Side-chain replacements in an antibody Fv against a Vagococcus DUF1659 protein

The target is a DUF1659 domain-containing protein from Vagococcus, possibly a single domain of it: MAQTAFLSHAAEIGYTSIGKKSKQQLPNLKETVESDTMVALGNLFVKLIPKDDVKLEEVVTVKRTRHQMA

The starting binder is an antibody Fv, its heavy (HC) and light (LC) chains each numbered sequentially: VH: EVQLVQSGAEVKKPGSSVKVSCKASGGTFSKYDISWVRQAPGQGLEWMGVILVKKATADYAQKFQGRVTITADESTSTAYMELSSLRSEDTAVYYCARDPRYEYGDPRTYWGQGTLVTVSS VL: NFMLTQPHSVSESPGKTVTISCTRSSGSIDITYVQWYQQRPGSAPTTVIYTDNKRPSGVPDRFSGSIDSSSNSASLTISGLKTEDEADYYCQSFDISTISYVFGGGTKLTVL

Modelled complex:
């Protein structure tokens, strides 16, 4: 039977500043994090950016899982 | 098993710099994230910054931004922390630590033995 | 950026149980994992709990970790206290917003 192991979970915060698109990777998420929490994280992050007219566009999560034989 | 061995104790004068080394063994150094943490006498642990060895990029705690430089040399499996413009309040034990990551297969932190840096005139 | 608040000291008798709290000041404790470190005088810290509630090999099962989402806190619980458990204990988490590690202020455990 195949076994799974959690490897990593990170967010990519997509935002714009004065019409320019940018993204930032934020590492070290727990294996399971709820969607509302991810949007809240994105909003918190963009408030910390010292640039004009910053708006959150999306939060994309990347979870890495290993699958292998037992 | 991962082991981190640090350079020996140092005595420094105010205004000078110190560079502490941290040699790693027991794994693949290029995959490590190495943090530096200090502890002043009688005080708690204070995170200074980290180097992501694979990307050769470092992040620093705001308190130390501009005074600390963290580097790594893959050929010797060694990380370095340099703190400049030393003051008496920089007297502390400086630790290196491999940060927890699940990609290592063992996500616990491994600590070096510590390096005492004493700043006095 | 957030703080992790621990009691300055706790004490309890051998054989009893102690719980050390670690409260996160802002943002959710549930987003990243919490680690716990034990530090005896003159020694480097060692991990007693990682990933909120897991023990490394060699750490006695009387050490346990937990998360309480409602109080936004982590706890280290040590049952069957022994005099060798006398040490400083630190919680640690990751601040995603500043991409930095945060340590609690530390708790001195006295076993008496």

All structures, and all verdicts on whether a change strengthens, weakens or maintains binding, are computed rather than measured.

In step 1, the predicted effect of LC p.Ile96Val on binding is positive. The starting binder cannot be placed reliably on the target, whereas the variant settles with LC Val96, in CDR-L3, against target Leu26 on a strand and Leu41 on a helix. Valine keeps the branched, nonpolar character of isoleucine with one carbon fewer, and may fit these leucines more easily. The variant becomes the parent sequence, meaning the best design so far, on which the next replacement is made.

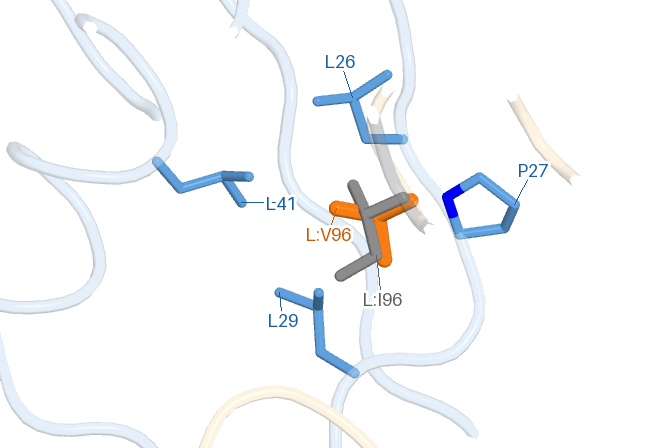
LC p.Ile96Val, with the old side chain in gray, the new one in orange, and target Leu26, Pro27, Leu29 and Leu41 in blue. Each close-up shows one of several predicted models, with close polar atoms joined by dashes; some don't hold up in repeat predictions, and the text doesn't count them.

In step 2 the binder carries LC p.Thr32His, and is predicted to underperform the parent sequence in binding the target. LC Thr32, in CDR-L1, only grazes the target loop at Asn28, Leu29 and Lys30. With histidine there, no dependable model of the complex emerges. The imidazole ring may be harder to accommodate beside the loop than a compact threonine, which is retained.

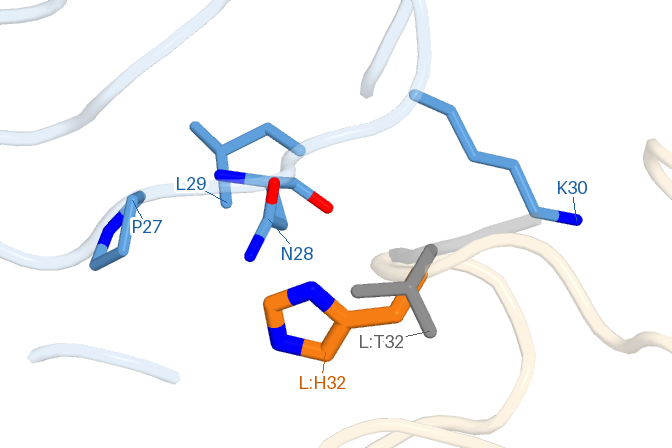
LC p.Thr32His with target Pro27, Asn28, Leu29 and Lys30.

If LC p.Asp30Glu is introduced, as in step 3, binding is expected to weaken. LC Asp30, also in CDR-L1, lies at the fringe of target Lys30 and Val33. Glutamate keeps the charge and adds a methylene group, yet leaves the binding geometry uncertain. Such faint original contacts do not explain the loss, and the replacement is dropped.

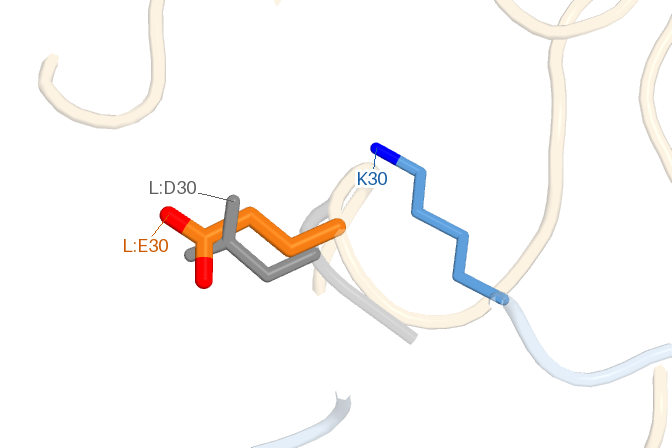
LC p.Asp30Glu with target Lys30.

In step 4, the computed effect of LC p.Tyr101Phe on binding is negative. LC Tyr101, in CDR-L3, brushes target Asn28, and removing its hydroxyl leaves the complex without a well-defined arrangement. No hydrogen bond from that hydroxyl to the target is evident, so the cause is unclear. Tyrosine stays.

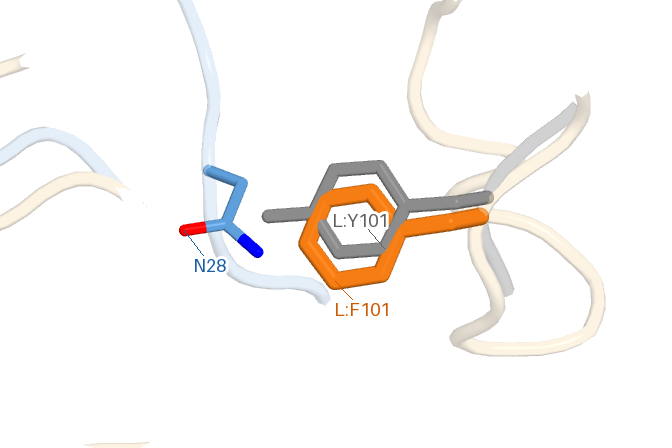
LC p.Tyr101Phe with target Asn28.

Step 5 gives a binder with HC p.Tyr102Trp, which falls short of the parent sequence in predicted binding. HC Tyr102, in CDR-H3, rests against Phe6 and Leu7 on a target strand, while the tryptophan variant has no reliable placement. A larger aromatic ring might seem suited to these nonpolar neighbours, but extra surface alone does not appear to help. The parent sequence is unchanged.

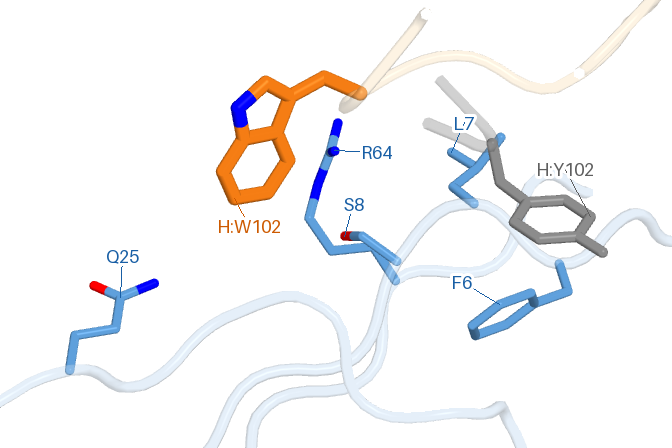
HC p.Tyr102Trp laid onto the pose of the parent sequence, with target Phe6, Leu7, Ser8, Gln25 and Arg64.

If LC p.Ile31Asp is made, in step 6, modelled binding weakens greatly. LC Ile31, in CDR-L1, forms a backbone-to-backbone hydrogen bond with target Lys30 and leans on Thr37 in a target helix. The variant cannot be positioned with confidence. Aspartate could in principle make the same backbone bond, so the likelier problem is its side chain, which trades nonpolar packing for a charge that is costly to remove from water. Isoleucine is kept.

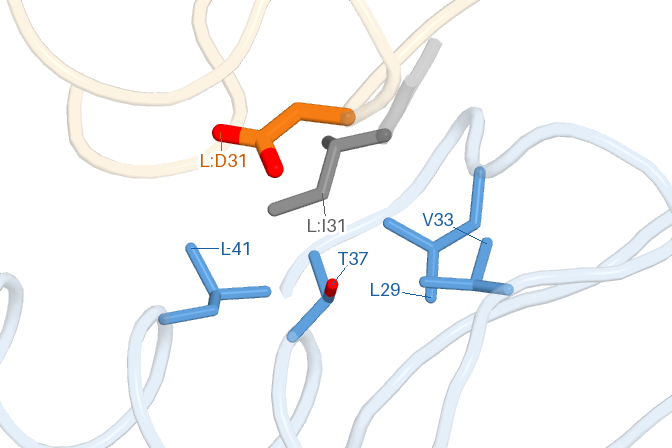
LC p.Ile31Asp superimposed on the pose of the parent sequence, with target Leu29, Val33, Thr37 and Leu41.

In step 7, the predicted effect of LC p.Thr32Asp on binding is strongly negative. The light contact of threonine with target Asn28, Leu29 and Lys30 gives way to an unresolved complex. An acid near Lys30 might look attractive, but that lysine already pairs with LC Asp52. Together with the histidine result, this suggests that the position prefers a side chain both compact and uncharged. The replacement is set aside.

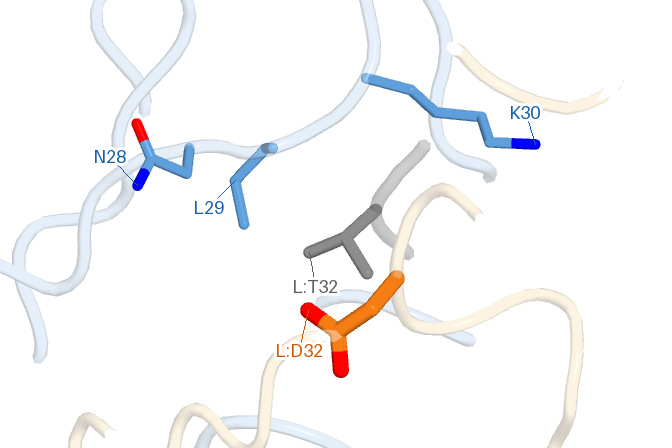
LC p.Thr32Asp laid onto the pose of the parent sequence, with target Asn28, Leu29 and Lys30.

The binder of step 8 carries HC p.Tyr102Phe and is computed to bind less well than the parent sequence. Phenylalanine preserves the ring of the tyrosine that lies against target Phe6 and Leu7, but the variant finds no convincing orientation. Since tryptophan also lacks the hydroxyl, a polar tip may matter here, although the contacts reveal no partner for it. Tyrosine again remains.

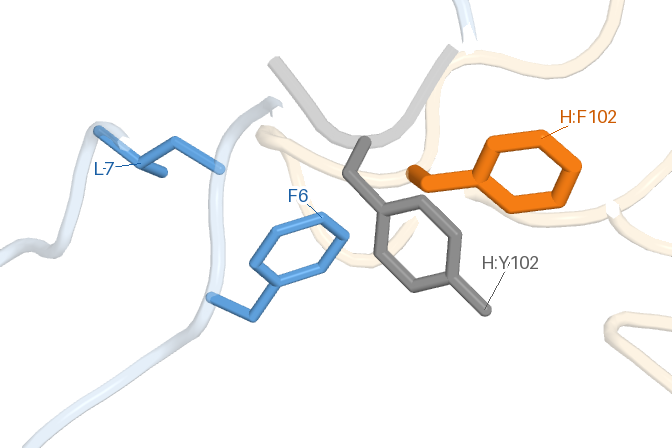
HC p.Tyr102Phe overlaid on the pose of the parent sequence, with target Phe6 and Leu7.

If LC p.Phe94Trp is introduced, in step 9, binding is predicted to decline. LC Phe94, in CDR-L3, sits against target Pro27 and Asn28, where a strand runs into a loop. With tryptophan the placement of the binder becomes doubtful, perhaps because the wider indole fits poorly where a phenyl ring suffices. The variant is not carried forward.

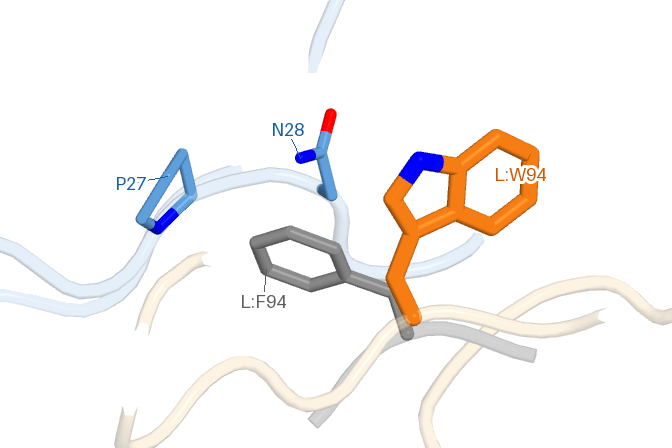
LC p.Phe94Trp with target Pro27 and Asn28.

In step 10, the modelled effect of HC p.Tyr102Asn on binding is roughly neutral. Asparagine only skims target Phe6 and Leu7, where tyrosine is in close contact. New packing appears elsewhere: LC Ile31 meets target Val33, LC Val96 meets target Leu29, and LC Ile99 meets target Leu26. These gains may offset the lost ring. The result is also compatible with a preference for a polar tip, which asparagine and tyrosine share. With no clear advantage, the parent sequence stands.

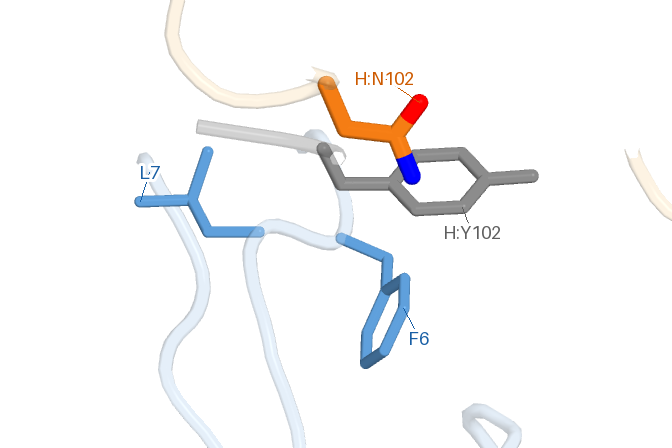
HC p.Tyr102Asn with target Phe6 and Leu7.

Step 11 presents the binder with LC p.Asp52Asn, which falls far behind the parent sequence in predicted binding. LC Asp52, in CDR-L2, forms a salt bridge with target Lys30, and the asparagine variant yields no trustworthy complex. Because the amide keeps nearly the same size and shape while removing the charge, the ion pair is probably an important anchor. Aspartate is retained.

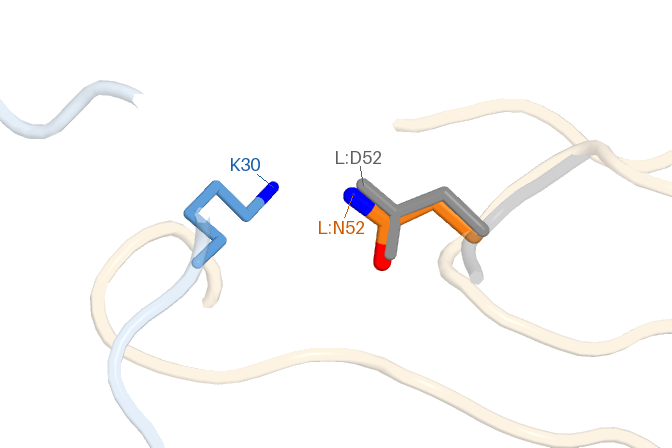
LC p.Asp52Asn superimposed on the pose of the parent sequence, with target Lys30.

If the binder receives HC p.Glu103Arg, in step 12, binding is expected to weaken. HC Glu103, in CDR-H3, lies against target Leu7 and forms a salt bridge with Arg64 on a target strand. After the replacement the binding mode is uncertain. Reversing the charge plausibly turns attraction to Arg64 into repulsion, and glutamate stays.

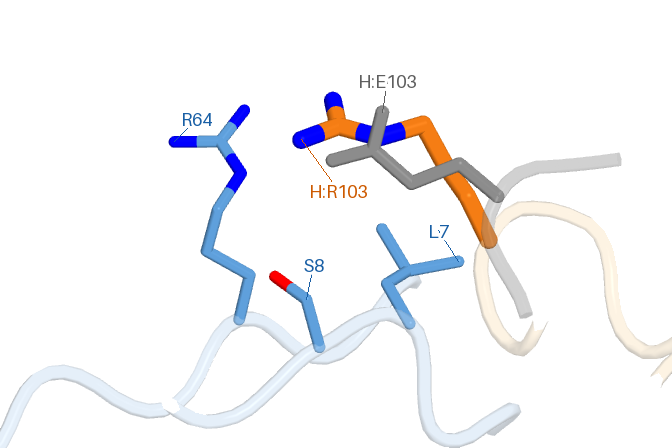
HC p.Glu103Arg with target Leu7, Ser8 and Arg64.

In step 13, the computed effect of LC p.Ile99Lys on binding is strongly positive. This CDR-L3 position rests on target Pro27 both before and after, so the contacts do not account for the size of the gain. One possibility is that the methylene groups of lysine maintain the packing while its charged end suits the surrounding water better than isoleucine does. The variant becomes the parent sequence, with LC Val96 and Lys99 together.

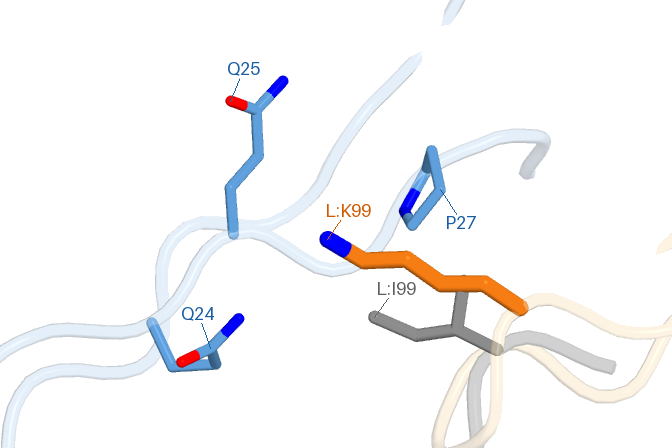
LC p.Ile99Lys with target Gln24, Gln25 and Pro27.

In step 14 the binder carries LC p.Ser97Ile, and is predicted to outperform the parent sequence in binding the target. LC Ser97, in CDR-L3, scarcely reaches target Leu26, Phe45 and Leu48. Isoleucine nestles against Leu41, Leu44, Phe45 and Leu48, whose spacing puts them along one face of a target helix. Covering this hydrophobic face with a larger, nonpolar side chain is the likely source of the gain. The replacement joins the parent sequence.

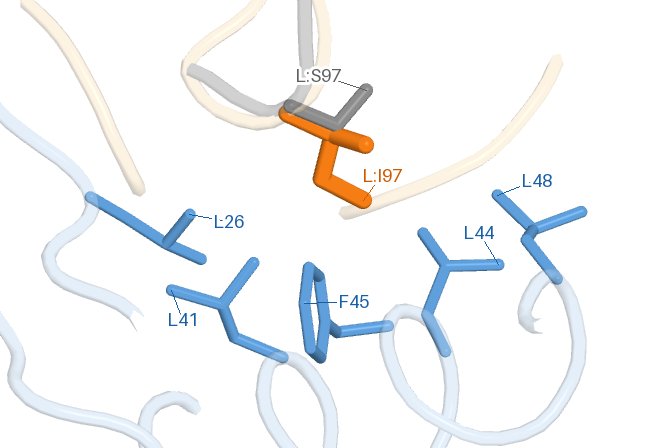
LC p.Ser97Ile with target Leu26, Leu41, Leu44, Phe45 and Leu48.

If HC p.Glu103Pro is introduced, in step 15, modelled binding weakens. The salt bridge to target Arg64 and the packing against Leu7 disappear, leaving proline in marginal contact with target Phe6. Neighbouring HC Tyr102 also loses its hold on target Leu7. Proline may constrain CDR-H3 unfavourably, but the loss of the acid is the simplest explanation shared with the arginine variant. Glutamate is kept.

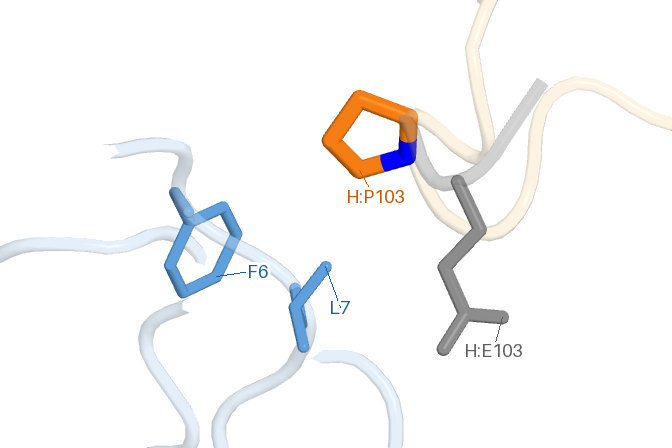
HC p.Glu103Pro, with the earlier binder laid onto the new pose, beside target Phe6 and Leu7.

In step 16, the predicted effect of LC p.Thr32Tyr on binding is strongly negative. Tyrosine presses against target Asn28 and Leu29, which threonine only grazes along with Lys30. However, LC Val96 loses its packing against target Leu41, and LC Ile97 loses that against target Leu41 and Leu44. The bulky ring appears to gain local contact at the price of shifting CDR-L3 away from the helix. The parent sequence keeps threonine.

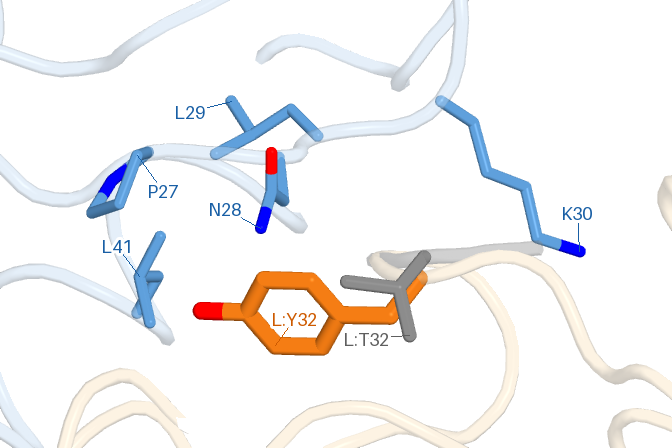
LC p.Thr32Tyr with target Pro27, Asn28, Leu29, Lys30 and Leu41.

The best design of the series is that of step 14, combining LC p.Ile96Val, p.Ser97Ile and p.Ile99Lys, all in CDR-L3. It is predicted to bind far better than the starting binder, and its interface is modelled with confidence.

Its sequence is: VH: EVQLVQSGAEVKKPGSSVKVSCKASGGTFSKYDISWVRQAPGQGLEWMGVILVKKATADYAQKFQGRVTITADESTSTAYMELSSLRSEDTAVYYCARDPRYEYGDPRTYWGQGTLVTVSS VL: NFMLTQPHSVSESPGKTVTISCTRSSGSIDITYVQWYQQRPGSAPTTVIYTDNKRPSGVPDRFSGSIDSSSNSASLTISGLKTEDEADYYCQSFDVITKSYVFGGGTKLTVL

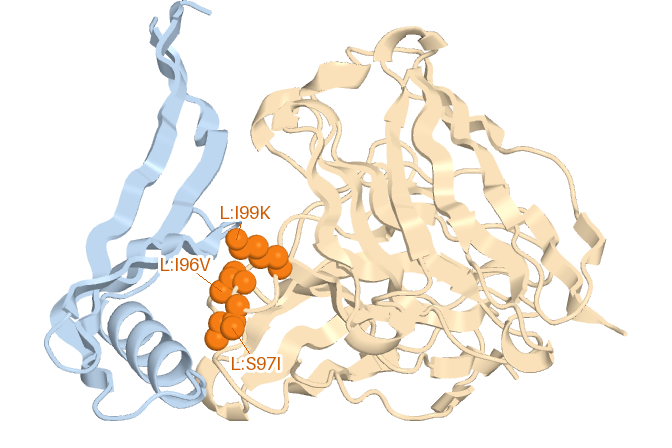
The whole final complex, with the target in pale blue, the binder in pale orange and the side chains that differ from the start as orange spheres.

Against this target, the predictions favour nonpolar packing of the appropriate size, supported by paired charges. In CDR-L3 they favour a compact valine at LC 96 against target Leu26 and Leu41, and isoleucine at LC 97 against the helical face of Leu41, Leu44, Phe45 and Leu48. Phenylalanine is preferred to tryptophan at LC 94, beside target Asn28, and lysine to isoleucine at LC 99, beside target Pro27. Acids are favoured at LC 52 and HC 103, opposite target Lys30 and Arg64 respectively.

Along the target loop, the models favour nonpolar LC Ile31, which bonds to the backbone of target Lys30 and, in the final complex, contacts target Leu41. LC Tyr33 lies against target Lys30 and hydrogen-bonds to the backbone of Glu31, though no replacement tests it. At HC 102, near target Phe6 and Leu7, tyrosine and asparagine fare about equally, and both do better than phenylalanine or tryptophan.

The predictions argue most strongly against neutralising LC Asp52, placing aspartate at LC 31 or 32, or putting tyrosine at LC 32, where threonine surpasses every alternative tried. They also disfavour giving up the acid at HC 103, and even the conservative LC p.Asp30Glu and p.Tyr101Phe. Added bulk is favoured where it covers the hydrophobic face of the helix, and disfavoured at the positions tested beside the loop from target Asn28 to Lys30.